# Mutating a helical minibinder against HxsD

The starting design was an 84-residue minibinder that laid its first and third helices along a helical stretch of its target, the His-Xaa-Ser system protein HxsD from Gammaproteobacteria. All structures and changes in binding described here were predicted by computation, and none was observed experimentally.

Target sequence: MGKIDLAITEYSEWVVRNSLYWMSSLTEWNLTKSDTHWSIHFLALSDELECEFHRLLNDYSLREQLMKSTQEARDDIASAVLRSIAARLSA

Starting binder sequence: MSILELILEIIKSLLDEALDKVYRYIRRRRRRRRRRRFFDDDDDELLLSLFENNDDEDDAVNSFFRFIASKIRKKVENIFLDHQ

The predicted pose of the binder on its target:
Amino acid sequence: MGKIDLAITEYSEWVVRNSLYWMSSLTEWNLTKSDTHWSIHFLALSDELECEFHRLLNDYSLREQLMKSTQEARDDIASAVLRSIAARLSA
Amino acid sequence: MSILELILEIIKSLLDEALDKVYRYIRRRRRRRRRRRFFDDDDDELLLSLFENNDDEDDAVNSFFRFIASKIRKKVENIFLDHQ
């Protein structure tokens, strides 16, 4: 059995849950939240599994950063392309 | 669901694919000492150029999205307007 605590200021729920999704094939886990921390209880936690979990956390943190930092540009492109296509669809 | 809503969902899906490509490129770029340092894809070459010409990682990423807007438009047009 093993426990990992993560600060809610460092990791969003999205990052934690996406990382834990991939851990499900490796071990059983349970996630609880306090006012300050995510607490993850693992049925079996080895050094290798802990390293894999932190790798997943880093990967999903990068994905989240990119989603947030590009959102305005992506929304602008979607609007511009939709307007262009909609204009060509109208009679 | 209307035709415009369908078109918007396809545009968002293509933008999500572009975001995933940027994610994979940045991950590889940050760890390039542990991996081979060459790329074979035209989009990877564009990303390389943008990161070489921009000091800010976010600026390079946003520039990439601006350059692919035409590619996305053409893809959606081919699906819905069939212009040959």
């Amino acid at each position: 059995m093993g426990k990992i605590d993560l600060a809610i200021t460092e990791y969003s729920e999205w990052v934690v849950r996406n990382s834990l999704y991939w851990m499900s094939s490796l071990t059983e886990w349970n996630l609880t939240k306090s006012d300050t921390h995510w607490s993850i209880h693992f049925l079996a936690l080895s050094d290798e599994l802990e390293c894999e979990f932190h790798r997943l956390l880093n990967d999903y943190s990068l994905r989240e950063q990119l989603m947030k930092s590009t959102q305005e540009a992506r929304d602008d492109i979607a609007s511009a392309v939709l307007r262009s296509i909609a204009a060509r669809l109208s009679a | 669901m209307s035709i415009l809503e369908l078109i918007l969902e396809i545009i968002k899906s293509l933008l999500d694919e572009a975001l995933d490509k940027v994610y994979r490129y940045i991950r590889r770029r940050r760890r390039r000492r542990r991996r081979r340092r060459f790329f074979d894809d035209d989009d990877d070459e564009l990303l390389l150029s943008l990161f070489e010409n921009n000091d800010d990682e976010d600026d390079a990423v946003n520039s990439f999205f601006r350059f692919i807007a035409s590619k996305i438009r053409k893809k959606v047009e081919n699906i819905f307007l069939d212009h040959q």

Along the binder's first helix, Leu4, Ile7, Leu8, Ile11 and Leu15 covered the target from Arg74 to Ala86, while Leu19, Val22, Tyr23 and Ile26 gathered around target Leu66. Binder Asp20 and Arg27 formed salt bridges with target Arg63 and Asp59, respectively. The third helix followed the target from Leu66 to Arg88, and binder Leu81, in a loop, rested against target Arg88 and Leu89.

Each step mutated the working design, meaning the best binder so far, and was judged against it.

## Step 1

The variant carrying Ile11 to Phe, Leu19 to Phe and Arg27 to Tyr was predicted to bind worse and was dropped. No reliable pose emerged. Binder Ile11 had fitted against target Ala78, Val81 and Leu82, and binder Leu19 against target Leu66, Met67 and Arg74. Rigid rings may have crowded these sites, and tyrosine could not preserve the salt bridge at position 27.

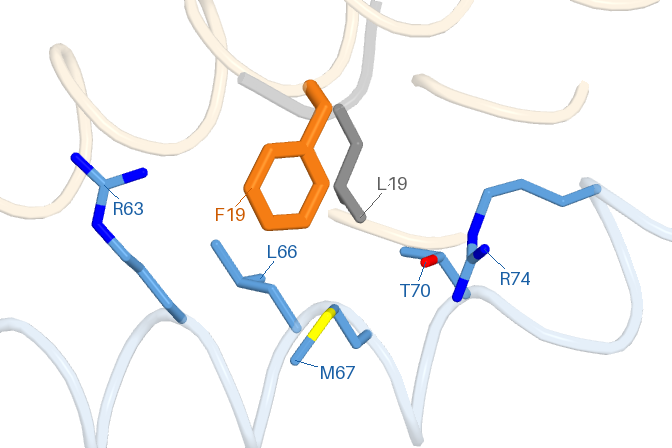
Leu19 to Phe near target Leu66, Met67 and Arg74, with the old side chain gray, the new one orange and target residues blue. Dashes in these pictures mark polar contacts in a single prediction; the text goes by what most predictions agree on, which may be fewer bonds.

## Step 2

Ile26 to Val probably made no difference to predicted binding, and isoleucine was retained. Shorter by one carbon, valine still touched target Leu62 but no longer reached target Leu66, suggesting that this extra reach contributed little.

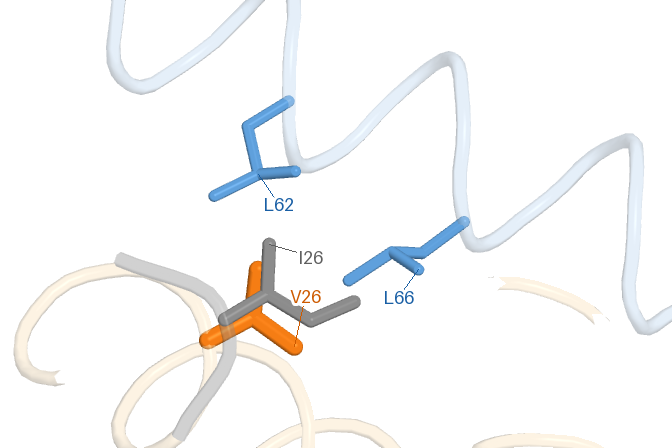
Ile26 to Val beside target Leu62 and Leu66.

## Step 3

With Tyr23 to Phe, Asp59 to Val and Glu77 to Asn applied, predicted binding was greatly enhanced, and this became the working design. Binder Phe23 kept the tyrosine's contacts with target Asp59, Leu62, Arg63 and Leu66, perhaps sparing the cost of burying a hydroxyl. Binder position 59 made no lasting target contact in either form. Binder Asn77 stayed against target Ile85 and exchanged a salt bridge to target Arg88 for a hydrogen bond. The contacts did not explain so large a gain, and no single mutation could be credited.

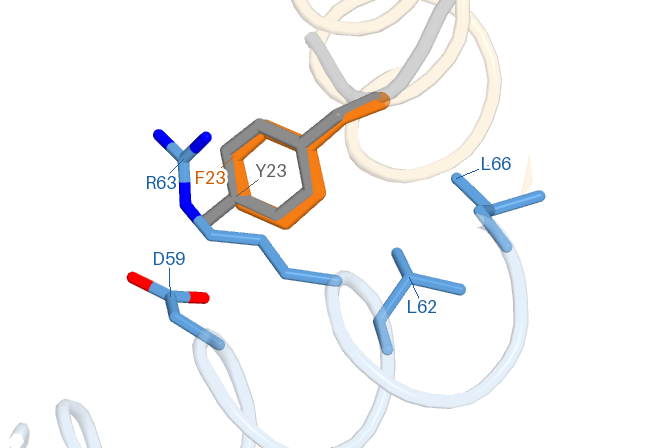
Tyr23 to Phe among target Asp59, Leu62, Arg63 and Leu66.

## Step 4

Once Arg27 to Trp was in the sequence, computed affinity was much lower. Arginine had paired with target Asp59, despite lying near the like charge of target Arg55. Tryptophan lay against target Asn58 and Leu62 instead, and this packing apparently could not make up for the lost salt bridge.

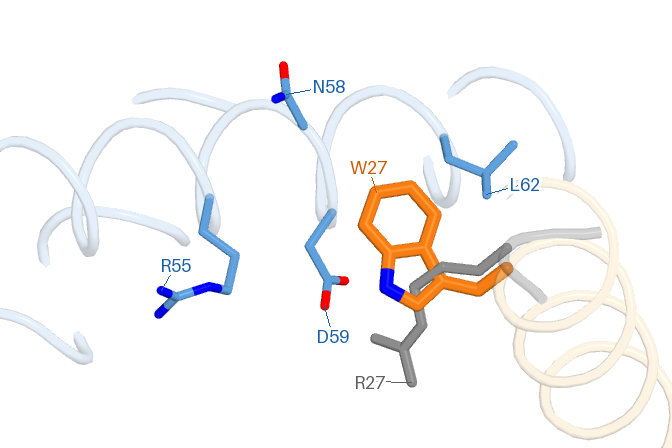
Arg27 to Trp near target Arg55, Asn58, Asp59 and Leu62.

## Step 5

When Val76 to Tyr was introduced, modelled binding weakened sharply. Tyrosine still met target Ile85, and nearby binder Asn77 and Phe80 gained packing contacts. Further back, however, binder Phe65 lost target Thr70 and Ile77, and binder Ala69 also lost target Ile77. The large ring may have levered the third helix out of its seat.

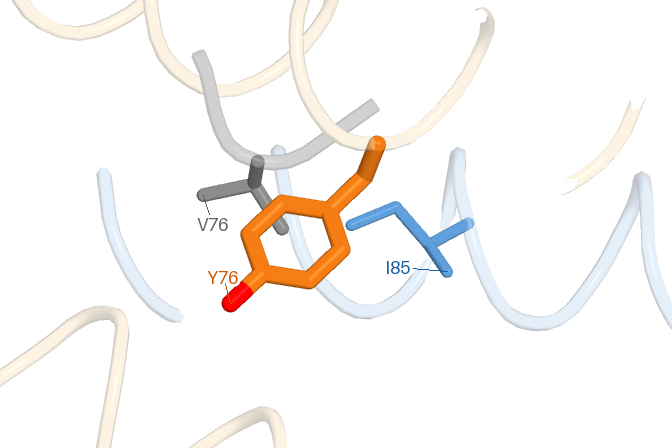
Val76 to Tyr beside target Ile85.

## Step 6

The variant carrying Leu19 to Ile, Arg30 to Lys and Val76 to Ala was predicted to bind far worse, and its placement was uncertain. Binder Arg30 had only grazed the target, so the other mutations were likelier causes. Isoleucine branches closer to the backbone than leucine and may have fitted poorly by target Leu66 and Met67, while alanine offered less surface to target Ile85.

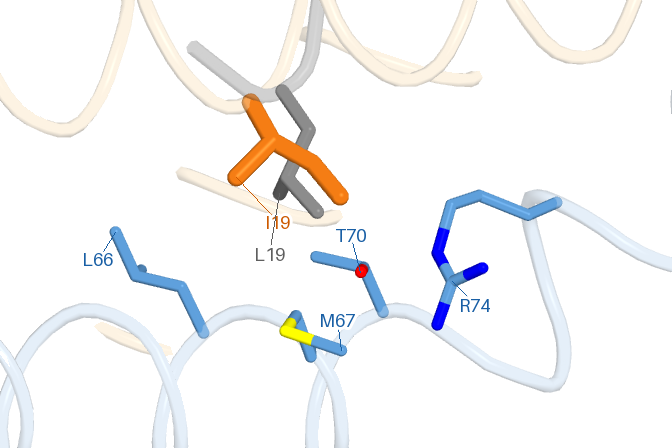
Leu19 to Ile near target Leu66, Met67, Thr70 and Arg74.

## Step 7

Together, Ile7 to Glu, Leu15 to Tyr, Glu57 to Lys and Phe65 to Met probably impaired binding severely, as modelled. No dependable pose was found. Glutamate put a charge where binder Ile7 had met target Leu82 and Ile85, and tyrosine added bulk by target Ile77 and Ala78. Methionine replaced a ring that had covered target Thr70, Arg74 and Ile77, whereas binder position 57 was peripheral.

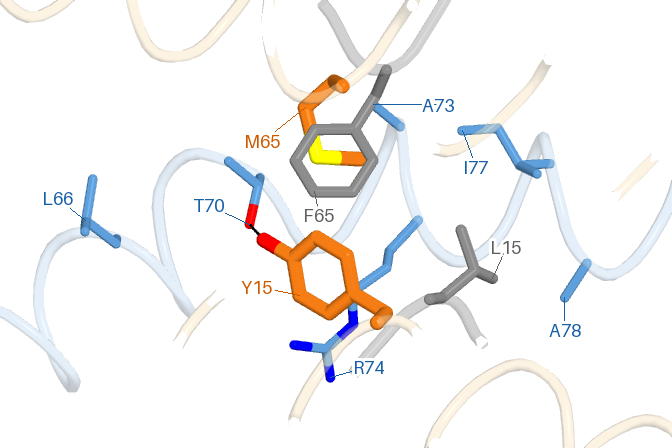
Phe65 to Met and Leu15 to Tyr near target Thr70, Arg74, Ile77 and Ala78.

## Step 8

With Phe23 to Pro applied, predicted binding was greatly reduced, and the binder could not be placed reliably. Proline removed the ring lying against target Leu62 and Leu66. Lacking a backbone amide hydrogen, it probably also disrupted the first helix.

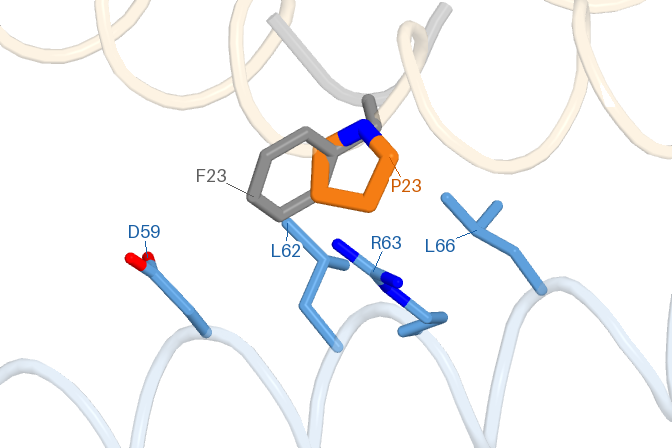
Phe23 to Pro among target Asp59, Leu62, Arg63 and Leu66.

## Step 9

Once Ile3 to Tyr, Leu8 to Ile, Leu15 to Phe and Asp20 to Ala were in the sequence, computed affinity was far lower, with no clear binding arrangement. Alanine could not maintain the salt bridge to target Arg63, and phenylalanine may have been too large beside target Ala78. Binder Leu8 had rested on target Leu82, while binder Ile3 had scarcely reached the target. Their separate effects remained unknown.

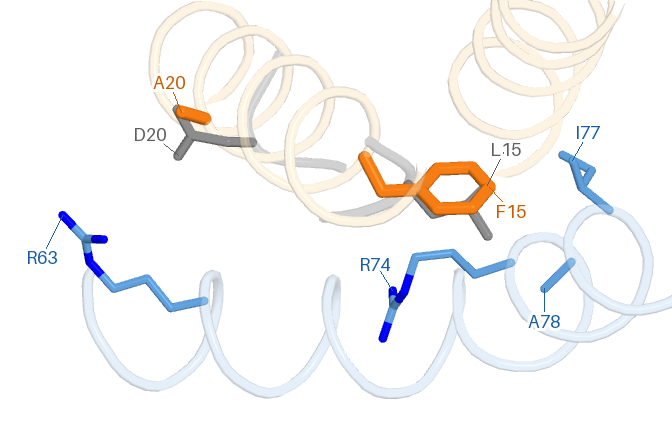
Leu15 to Phe and Asp20 to Ala near target Arg63, Arg74, Ile77 and Ala78.

## Step 10

When Leu15 to Phe, Phe23 to Met and Arg30 to His were introduced, modelled binding weakened greatly and the pose became uncertain. Crowding at binder position 15 was again plausible. Flexible methionine may also have covered target Leu62 and Leu66 less well than a flat ring.

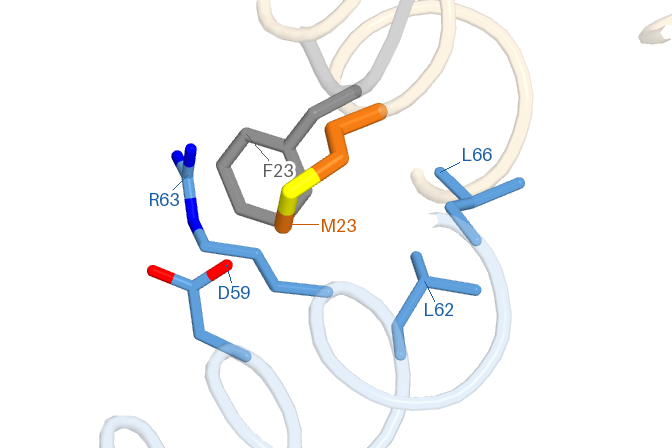
Phe23 to Met among target Asp59, Leu62, Arg63 and Leu66.

## Step 11

The Arg66 to Tyr variant was predicted to bind better and became the working design. Arginine had made no persistent target contact. Tyrosine lay against target Ala73 and Ile77 and hydrogen-bonded to target Asp76, a pairing of nonpolar ring and polar tip that plausibly explained the gain. Binder Asn62 also gained a hydrogen bond to the backbone of target Ser69 and contact with target Thr70, although binder Leu15 and Phe65 lost touch with target Ile77.

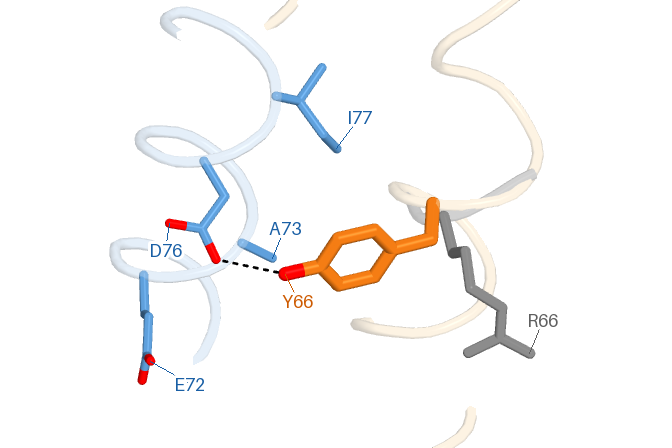
Arg66 to Tyr near target Glu72, Ala73, Asp76 and Ile77.

## Step 12

Leu15 to Arg, Arg30 to Asn, Phe65 to Glu and Tyr66 to Met together probably caused a large loss of predicted binding. No trustworthy pose remained. Charges replaced nonpolar binder side chains at positions 15 and 65, both beside target Arg74, which might have repelled the new arginine. Methionine also gave up the tyrosine's hydrogen bond to target Asp76.

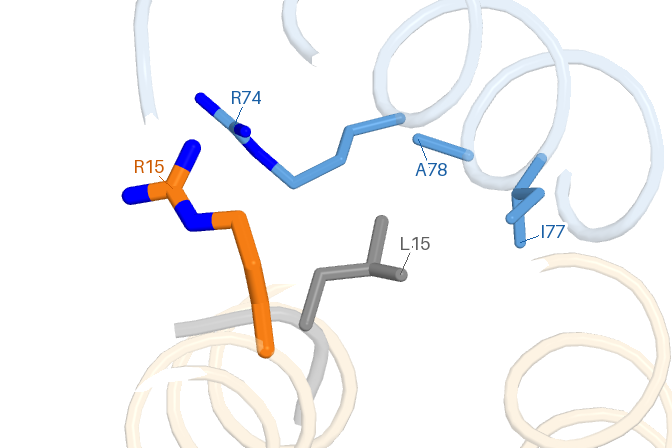
Leu15 to Arg near target Arg74, Ile77 and Ala78.

## Step 13

With Val61 to Tyr applied, predicted binding was much reduced, and no pose was well defined. Valine had touched target Leu66, which the binder's first helix also surrounded. There was presumably too little room for an aromatic ring.

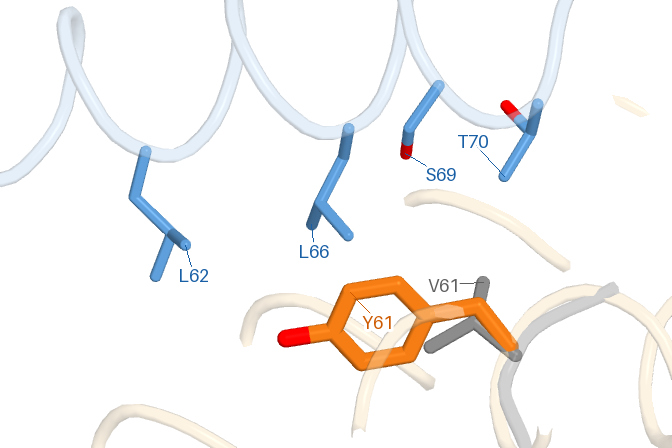
Val61 to Tyr near target Leu62, Leu66, Ser69 and Thr70.

## Step 14

Once Leu19 to Phe, Arg27 to Lys, Arg30 to Phe and Asn77 to Tyr were in the sequence, computed affinity was far lower and the placement unreliable. Lysine preserved the charge facing target Asp59, though not arginine's shape. Added bulk at binder position 19, by target Leu66, or position 77, by target Ile85, may have mattered more.

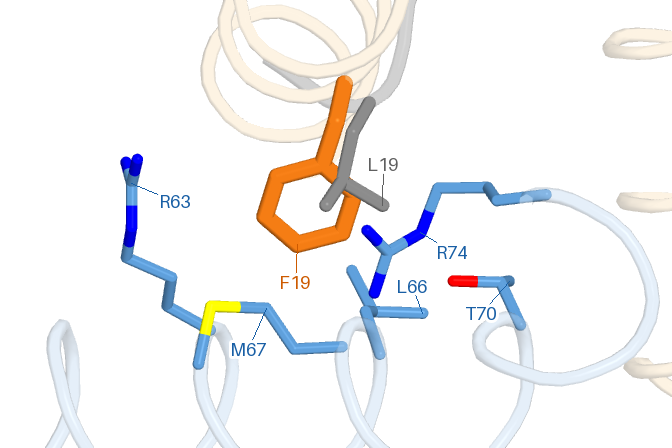
Leu19 to Phe near target Arg63, Leu66, Met67 and Arg74.

## Step 15

When Ala69 to Asn was introduced, modelled binding weakened. Asparagine still touched target Ile77, but binder Tyr66 lost that contact, and binder Asn62 lost target Thr70. The larger, polar side chain seemed to hold the third helix away from a surface that alanine let it approach.

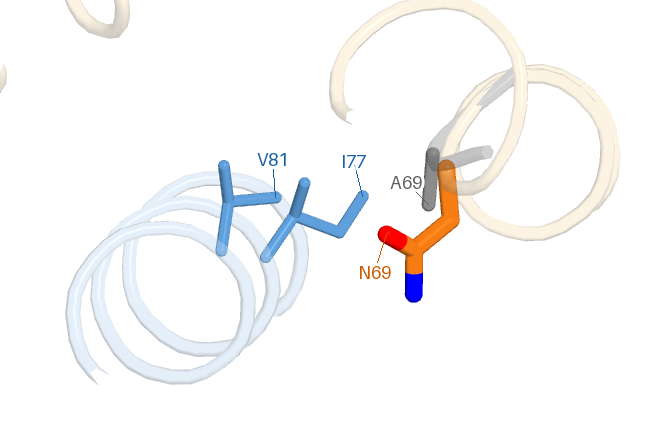
Ala69 to Asn beside target Ile77 and Val81.

## Step 16

The variant carrying Leu15 to Pro, Asp58 to His, Tyr66 to Val and Asn77 to Gln was predicted to bind far worse, with no credible pose. Proline probably distorted the first helix where it met target Arg74 and Ala78, and valine could not hydrogen-bond to target Asp76. The mutations at peripheral position 58 and at position 77 seemed milder.

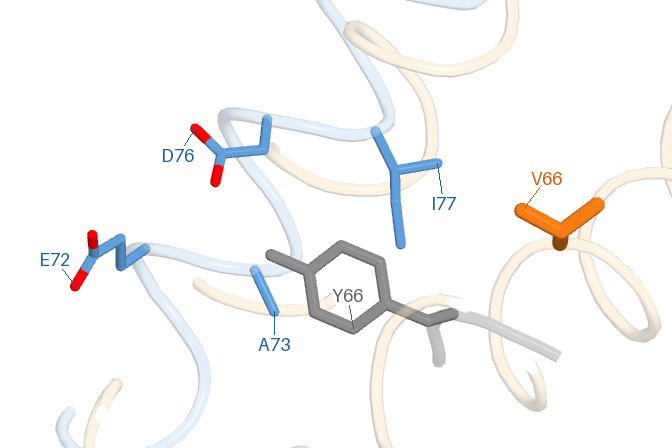
Tyr66 to Val, laid onto the earlier design's pose, near target Ala73, Asp76 and Ile77.

## Step 17

Together, Ile11 to Leu, Val22 to Leu, Arg27 to Asn and Glu57 to Ile probably impaired binding greatly, according to the prediction, which gave no firm pose. Asparagine removed the charge that paired with target Asp59. The leucines preserved nonpolar character but altered the shapes presented to target Val81 and Leu66, so they too may have contributed.

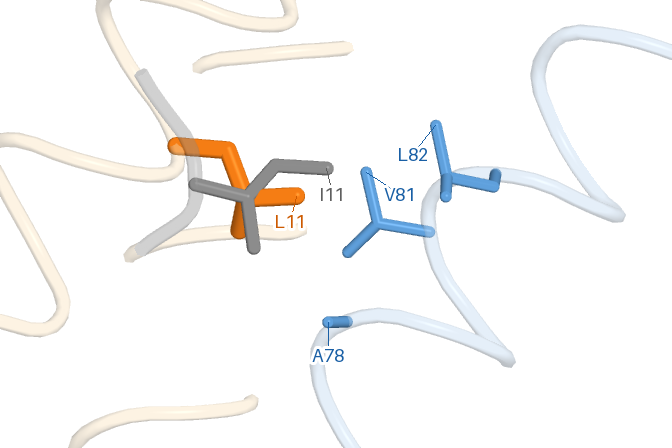
Ile11 to Leu beside target Ala78, Val81 and Leu82.

## Step 18

With Val22 to Leu, Phe23 to Lys, Arg73 to Lys and Val76 to Asp applied, predicted binding was sharply reduced and the pose was unresolved. Binder Lys23 and Asp76 brought charges to sites that had covered target Leu66 and Ile85, where shedding water would be costly. Binder Lys73 retained a positive charge at a position near target Arg88.

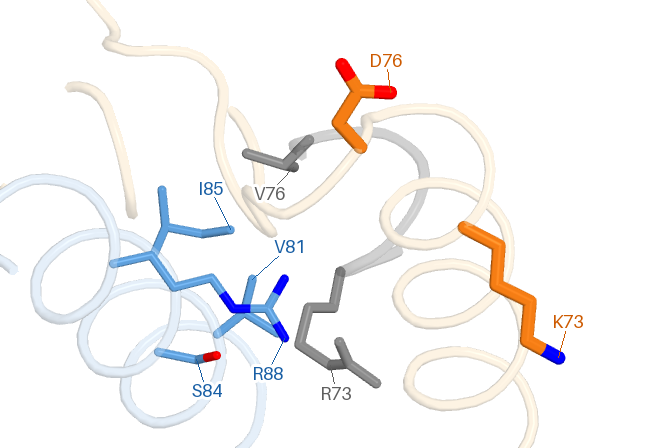
Arg73 to Lys and Val76 to Asp, laid onto the earlier design's pose, near target Val81, Ile85 and Arg88.

## Step 19

Once Ile7 to Val, Phe65 to Leu, Arg73 to Gln and Asn77 to Glu were in the sequence, computed affinity was higher, and all were kept. Binder Gln73 stayed against target Val81, hydrogen-bonded to target Ser84 and removed a like charge near target Arg88, with which binder Glu77 restored its salt bridge. Binder Val7 kept target Leu82 and Ile85, while binder Leu65 held target Thr70 but not Arg74. Elsewhere, binder Leu15 regained target Ile77, binder Leu19 traded target Arg74 for Thr70, and binder Tyr66 added packing against target Asp76. Better charge matching was a plausible cause, though no mutation was isolated.

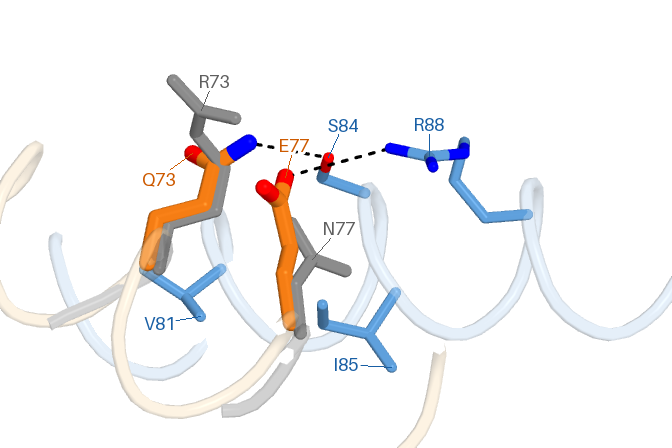
Arg73 to Gln and Asn77 to Glu near target Val81, Ser84, Ile85 and Arg88.

## The resulting design

The best design had a confidently modelled interface and was predicted to bind far better than the start. It carried Ile7 to Val, Tyr23 to Phe, Asp59 to Val, Phe65 to Leu, Arg66 to Tyr and Arg73 to Gln, with position 77 back at glutamate.

Final binder sequence: MSILELVLEIIKSLLDEALDKVFRYIRRRRRRRRRRRFFDDDDDELLLSLFENNDDEDVAVNSFLYFIASKIQKKVENIFLDHQ

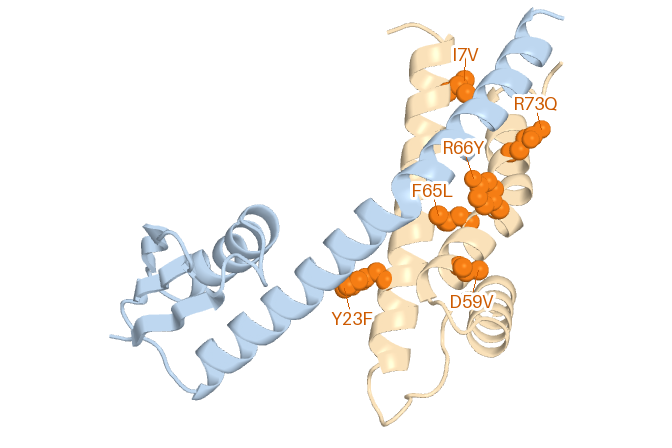
The final complex, with the target pale blue, the binder pale orange and side chains differing from the start as orange spheres.

## What the target wants from a binder

The predictions favored close nonpolar coverage of target Leu62, Leu66, Ile77, Val81, Leu82 and Ile85. In the binder, this meant aliphatic side chains at positions 7, 11, 15, 19, 22 and 26, phenylalanine at 23, and compact residues at 61, 69 and 76. Support for positions 7, 11, 15, 19 and 22 came only from their contacts and from combined mutations.

Around this core, the predictions favored matched polar partners: binder Asp20 for target Arg63, binder Arg27 for target Asp59, and binder Tyr66 for target Asp76, the only gain traced to a single mutation. Near target Ser84 and Arg88, they favored neutral glutamine at binder position 73 together with glutamate at 77.

They disfavored proline in the first helix, charges on nonpolar contact sites, tryptophan in place of binder Arg27, and larger side chains at binder positions 61, 69 and 76.